# Mutating a nanobody against a diguanylate cyclase

The surface this nanobody covers consists of one face of a helix, the loop that follows it and a neighboring strand, with hydrophobic side chains set among charged and polar ones. It belongs to a diguanylate cyclase from a Gemmatimonadota bacterium.

Target sequence: MDLTDSLLKRVLTDNETGLCNRNGFRLEVERTFERAQRYGFPVSIVTFRCDGGGSEALVQLARRFATAVRSSDCLARTGSCELRLLLTHEDAERTDLVVNRLGQLCRDFDELCPDGLRIESTVQDEPEREEFRRLLDDL

Starting nanobody: EVQLVESGGGVVQPGGSLRLSCVASRITYLIFEMAWYRQTPGNQRDWLATIYFLGSARYADSVKGRFTVSRDNAKNTVYLQMNSLRPEDTALYYCRDEDSGYWGQGTLVTVSS

Residues are numbered sequentially along each chain, not by an antibody scheme. All structures and binding outcomes here come from computation, and none has been measured.

At the start, the binder's CDR2 loop gathers around target Asp96. In CDR1, Leu30 and Phe32 cover hydrophobic surface and Arg26 forms a salt bridge with target Asp110, while CDR3 reaches target Gln104 and Arg107. Each variant is compared with the reference, the best design so far, and its mutations are carried forward only if it improves on that design.

## Variant 1: L30P

L30P is predicted to bind worse. Binder Leu30 rests against target Phe109 and Leu117, whereas proline retains only Leu117. Binder Phe32 also loses target Phe109, and the binder's Arg26 salt bridge opens. Proline's short reach and constrained backbone may unsettle CDR1.

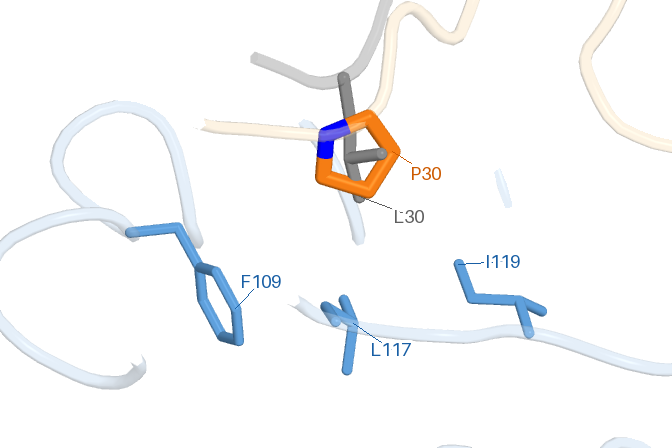
L30P beside target Phe109, Leu117 and Ile119, with the old side chain gray, the new one orange and target residues blue. Only one of the repeated predictions is pictured each time, with dashes for its possible hydrogen bonds; a bond that most other predictions lack is treated as absent in the text.

## Variant 2: E33S

With E33S, predicted affinity is about unchanged. Binder Glu33 only grazes target Asn100 and Gln104, and serine grazes Asn100 alone, so there seems little to lose. Binder Tyr29 gains contact with target Arg107, while binder Arg26 loses its salt bridge. The reference keeps glutamate.

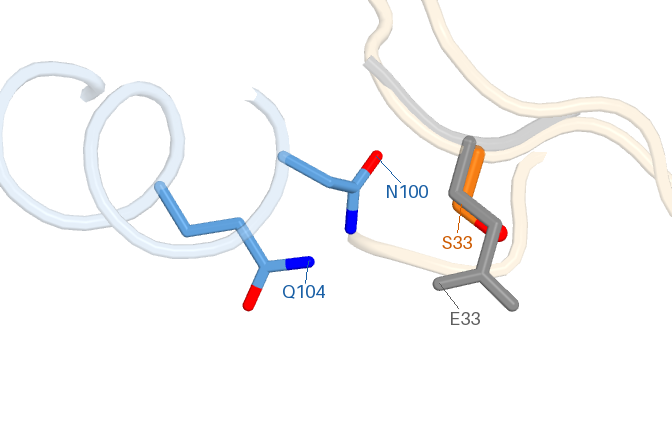
E33S with target Asn100 and Gln104.

## Variant 3: T28S, Y29V, G55T, S100E

Together, T28S, Y29V, G55T and S100E are predicted to destabilize the complex severely, and no reliable binding mode emerges. Binder Thr28, Tyr29 and Ser100 are peripheral in the reference, but Gly55 makes a backbone hydrogen bond to target Asp96. A branched threonine could distort that part of CDR2, although no mutation is isolated here.

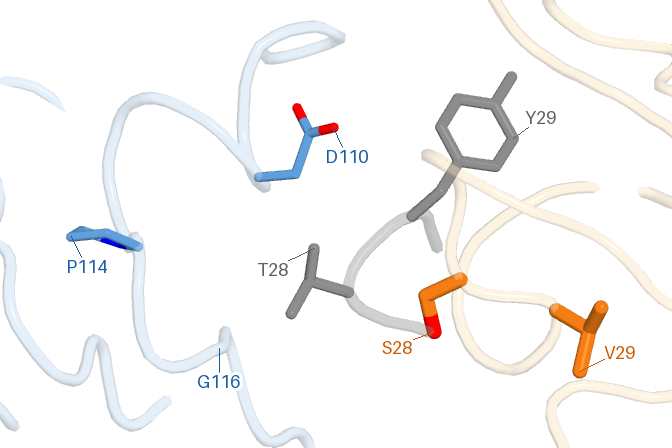
T28S and Y29V, superimposed on the reference pose, near target Asp110, Pro114 and Gly116.

## Variant 4: T28K

T28K is predicted to bind about as well as the reference. Binder Thr28 skims target Asp110, Pro114 and Gly116, while the longer lysine settles against Asp110. Binder Arg26 loses its salt bridge to that same aspartate, suggesting that one interaction replaces another. The mutation is not kept.

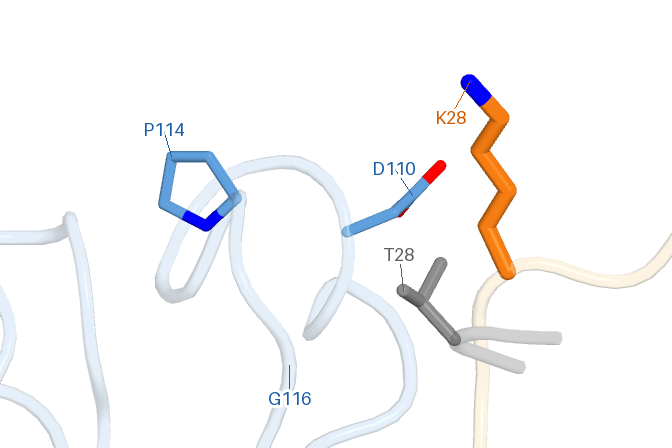
T28K with target Asp110, Pro114 and Gly116.

## Variant 5: Y52W

Predicted affinity falls with Y52W. Either aromatic side chain at this CDR2 position lies against target Asp96, Leu97 and Asn100. The larger ring finds no new partner, and the contacts do not explain the decline.

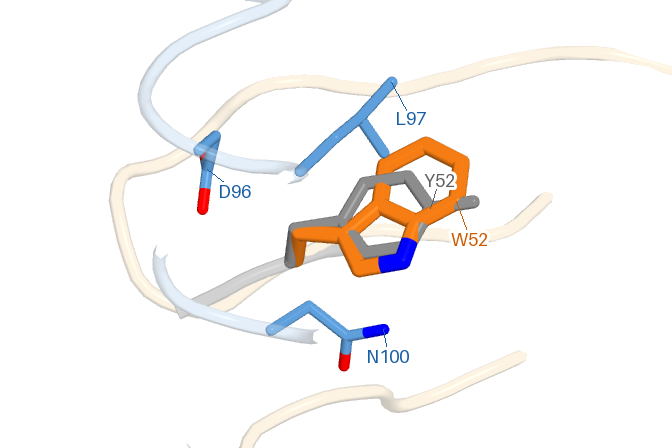
Y52W against target Asp96, Leu97 and Asn100.

## Variant 6: T28A, F32T, Y52L, G55T

The combination of T28A, F32T, Y52L and G55T is predicted to bind far worse and cannot be placed confidently on the target. In the reference, binder Phe32 spans target Val99, Asn100, Gly103, Phe109 and Ile119, more than threonine is likely to cover. However, the binder also loses its Tyr52 ring and flexible Gly55, so the cause remains unassigned.

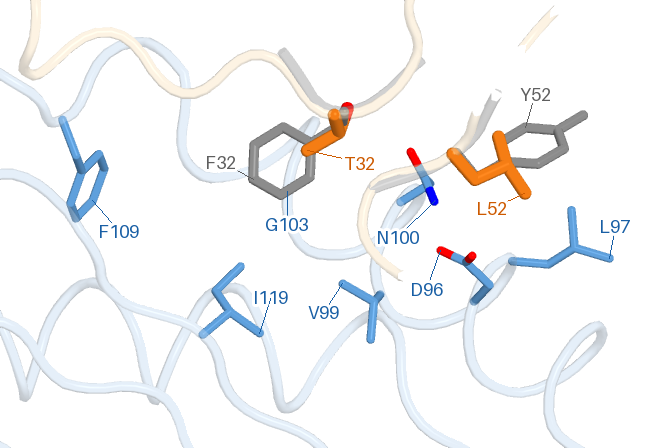
F32T and Y52L among target residues including Asp96, Val99, Asn100 and Phe109.

## Variant 7: D99G

Predicted affinity rises with D99G, and this variant becomes the reference. Binder Asp99, in CDR3, hydrogen bonds to target Gln104 and makes a backbone hydrogen bond to target Arg107, whereas glycine merely brushes both. Meanwhile, binder Glu33 gains a hydrogen bond to target Asn100. Removing the side chain may let the neighboring CDR1 sit more favorably against the helix.

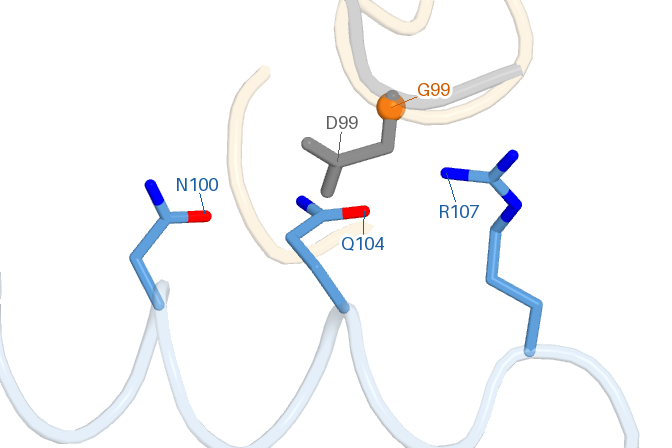
D99G with target Asn100, Gln104 and Arg107.

## Variant 8: Y52W

On the reference carrying D99G, Y52W is predicted to destabilize the complex. Tryptophan preserves tyrosine's contacts with target Asp96, Leu97 and Asn100, but binder Glu33 loses its hydrogen bond. That cannot be the whole explanation, since variant 5 declines with no such bond to lose.

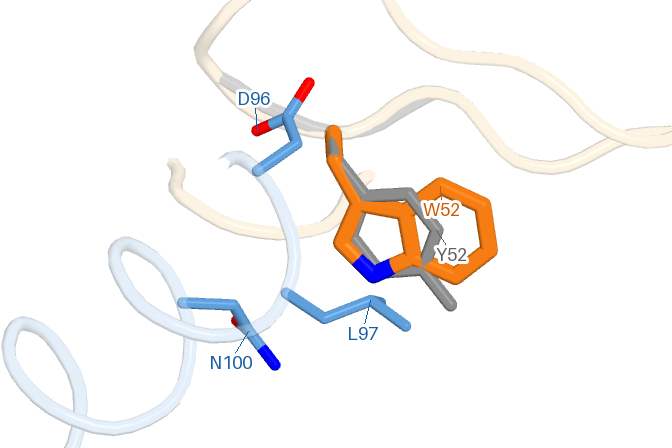
Y52W beside target Asp96, Leu97 and Asn100.

## Variant 9: G99N

G99N is predicted to bind worse. Asparagine makes a backbone hydrogen bond to target Arg107, which glycine only brushes, and binder Leu54 gains contact with target Thr95. Yet the bond between binder Glu33 and target Asn100 disappears, and the additions apparently do not compensate.

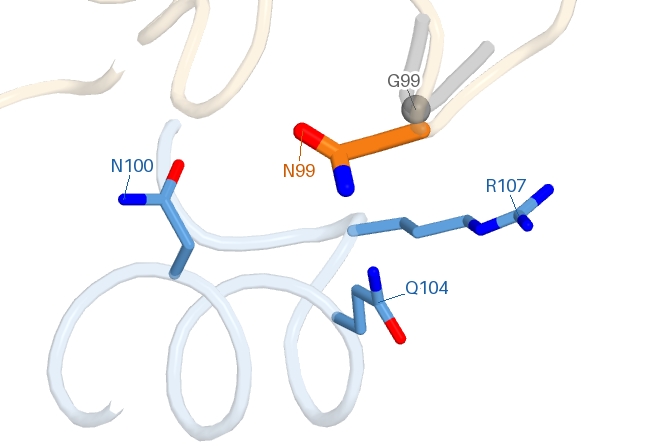
G99N with target Asn100, Gln104 and Arg107.

## Variant 10: G99S

With G99S, predicted affinity falls. Serine turns a glancing contact with target Gln104 into a hydrogen bond, but binder Glu33 again loses its bond to target Asn100. Even a small, neutral side chain seems unwelcome, perhaps because the loop benefits from glycine's backbone freedom.

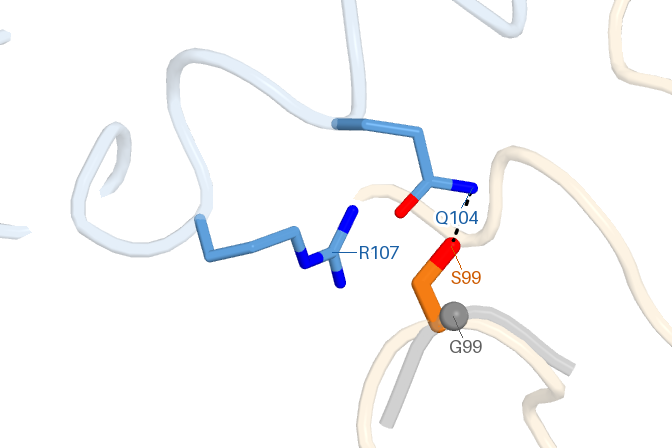
G99S with target Gln104 and Arg107.

## Variant 11: T28K, L54F, R58K, G99D

Combining T28K, L54F, R58K and G99D makes predicted affinity fall sharply. Binder Phe54 keeps leucine's contacts and extends along the target strand to Ile119 and Glu120. However, binder Lys58 fails to reproduce arginine's salt bridge with target Glu93, and binder Lys28 finds no stable partner. Binder Asp99 only skims the helix, and the Glu33 hydrogen bond is lost. Several of these changes could contribute.

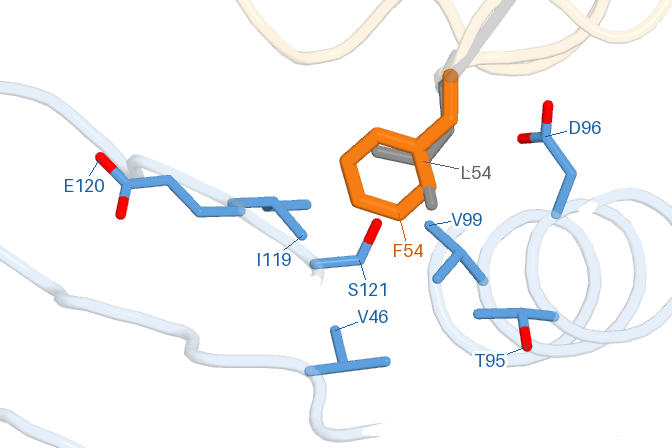
L54F among target residues including Asp96, Val99, Ile119, Glu120 and Ser121.

## Variant 12: G99E

G99E is predicted to destabilize the complex. Unlike glycine, glutamate presses against target Gln104 and Arg107 and forms a salt bridge with the arginine. Once more, binder Glu33 gives up its bond to target Asn100. An attractive charge pair apparently need not repay the cost of accommodating it.

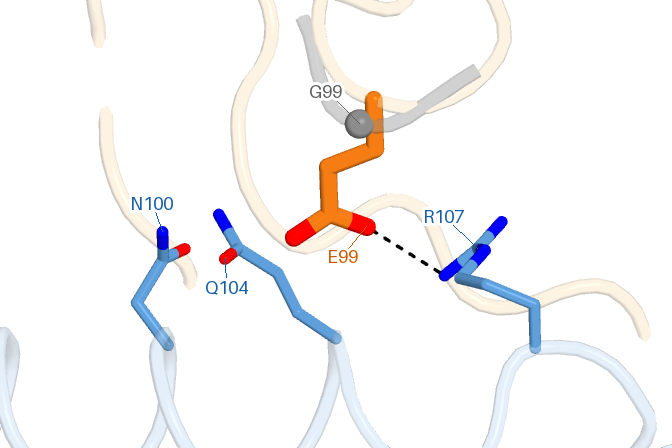
G99E beside target Asn100, Gln104 and Arg107.

## Variant 13: L54H

L54H is predicted to bind far worse, leaving no dependable model of the complex. Binder Leu54 makes a backbone hydrogen bond to target Asp96 and nestles among Asp96, Val99 and Ser121. Histidine's polar ring may be poorly suited to this partly hydrophobic site between helix and strand.

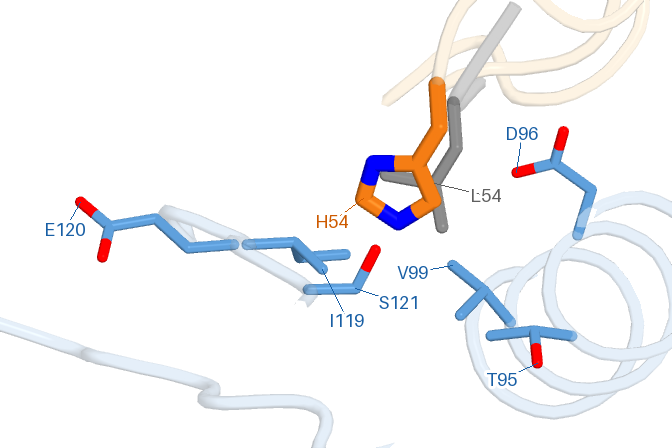
L54H among target residues including Thr95, Asp96, Val99 and Ser121.

## Variant 14: T28K, L30K, Y52W, F53Y

Together, T28K, L30K, Y52W and F53Y are predicted to stabilize the complex, and all four join D99G in the new reference. Where threonine only grazes the surface, binder Lys28 lies against target Asp110 and Pro114 and hydrogen bonds to the Pro114 backbone. Binder Lys30 gives up leucine's contact with target Phe109 but stays against Leu117 and bonds to its backbone. Binder Trp52 and Tyr53 keep their predecessors' contacts.

Lysine is long enough to offer both hydrocarbon packing and a donor for exposed backbone carbonyls, which may suit this target loop. Still, no mutation can take the credit: alone, in earlier backgrounds, T28K is neutral and Y52W unfavorable.

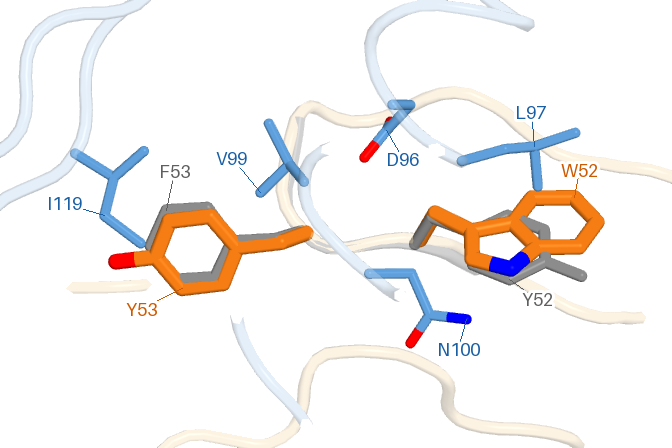
Y52W and F53Y with target Asp96, Leu97, Val99, Asn100 and Ile119.

## Variant 15: Y29L

Predicted affinity falls with Y29L. Binder Tyr29 lightly touches target Arg107 and Asp110. Leucine sits more closely against Arg107, which also gains a salt bridge from binder Asp97. However, binder Phe32 loses target Val99, and binder Glu33 exchanges its hydrogen bond to target Asn100 for a backbone one. A shift in CDR1 may outweigh the gains.

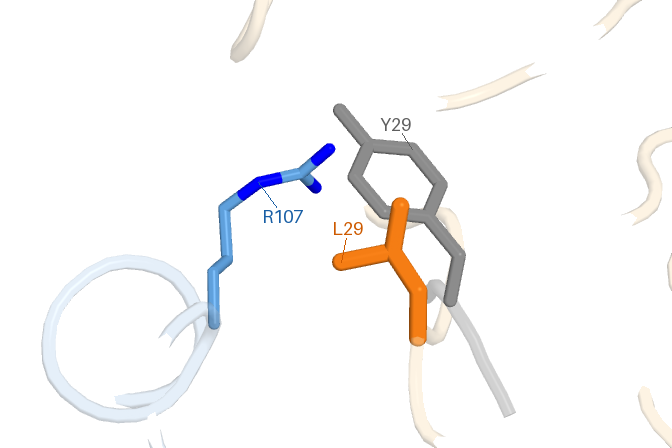
Y29L beside target Arg107.

## Variant 16: G99D

G99D is predicted to bind worse. In this reference, binder Gly99 already makes a backbone hydrogen bond to target Arg107. Aspartate keeps it, leans on that arginine and bonds to target Gln104. Yet the binder loses the Arg26 salt bridge and the hydrogen bonds from Lys28 and Glu33, again suggesting that a side chain here disturbs CDR1.

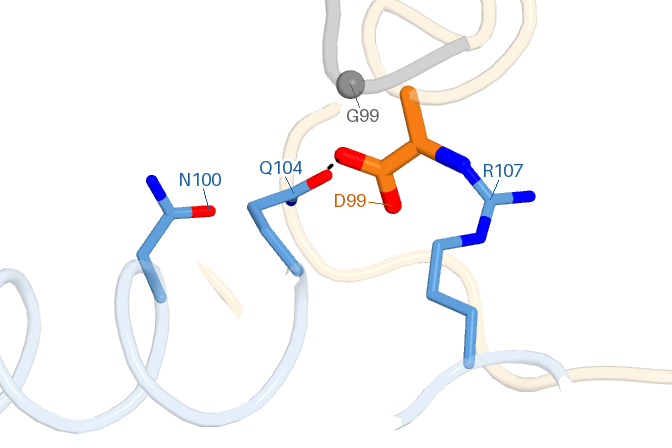
G99D with target Asn100, Gln104 and Arg107.

## Variant 17: Y53D

Y53D is predicted to destabilize the complex greatly, and the binder's placement becomes uncertain. Binder Tyr53 covers target Val99 and Ile119 and makes a backbone hydrogen bond to target Asp96. Aspartate would remove the ring and put negative charge beside hydrophobic residues and another carboxylate, a plausible reason for the loss.

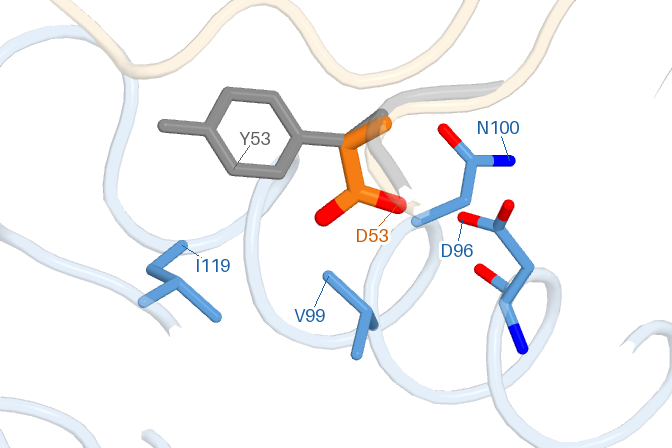
Y53D, superimposed on the reference pose, with target Asp96, Val99, Asn100 and Ile119.

## Variant 18: W52Y, S56G, A57T, R58K

With W52Y, S56G, A57T and R58K, predicted affinity falls steeply. Binder Tyr52 retains tryptophan's contacts, and binder position 57 has no consistent partner before or after. Binder Gly56 keeps the backbone bond to target Asp96 but loses serine's side-chain hydrogen bond and its packing against target Glu93 and Asp96. Binder Lys58 loses the salt bridge to Glu93, and binder Phe32 slips from target Val99. The weaker hold on the acidic residues is a likely cause, though not an isolated one.

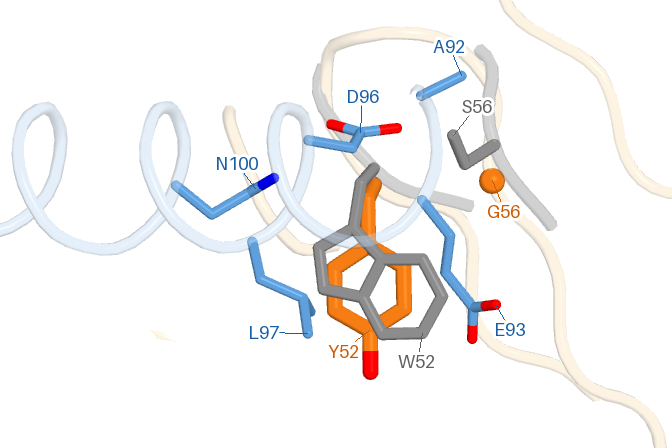
W52Y and S56G with target Ala92, Glu93, Asp96, Leu97 and Asn100.

## The resulting design

The best design overall is variant 14, which carries T28K, L30K, Y52W, F53Y and D99G. It is predicted to bind far better than the starting nanobody, and its interface is modelled with confidence.

Final sequence: EVQLVESGGGVVQPGGSLRLSCVASRIKYKIFEMAWYRQTPGNQRDWLATIWYLGSARYADSVKGRFTVSRDNAKNTVYLQMNSLRPEDTALYYCRDEGSGYWGQGTLVTVSS

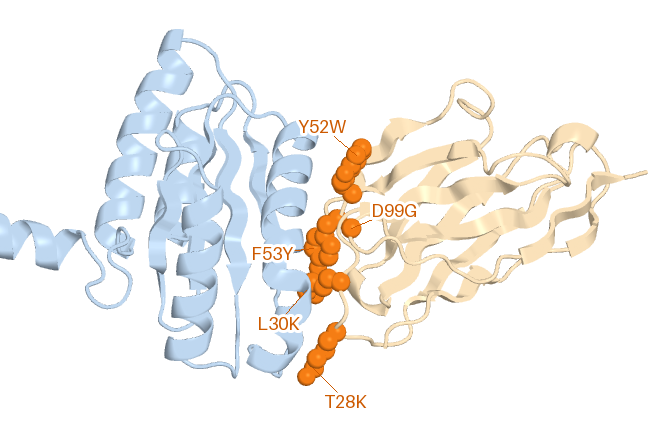
The whole final complex, with the target pale blue, the binder pale orange and side chains that differ from the start as orange spheres.

## What this target wants from a binder

The predictions favor a CDR2 that holds target Asp96 through backbone hydrogen bonds from binder positions 53 to 56, supported by the Ser56 hydroxyl and a salt bridge from binder Arg58 to target Glu93. The hydrophobic surface around target Val99 and Ile119 suits aromatic residues at binder positions 32 and 53 and leucine at 54. Binder position 52 is aromatic too, with tyrosine preferred in the single-mutation comparisons even though the best design carries tryptophan.

At the target loop, lysines at binder positions 28 and 30 supply hydrogen bonds to the backbone, though their benefit appears only within a combination. Binder position 99 favors glycine over every alternative tried, possibly because it lets binder Glu33 bond to target Asn100.

The predictions disfavor proline at binder position 30, leucine at 29, aspartate at 53 and histidine at 54. Combinations that replace binder Phe32, Gly55, Ser56 or Arg58 also fare badly. Above all, they favor preserving the fit of the loops together over adding a contact at one position.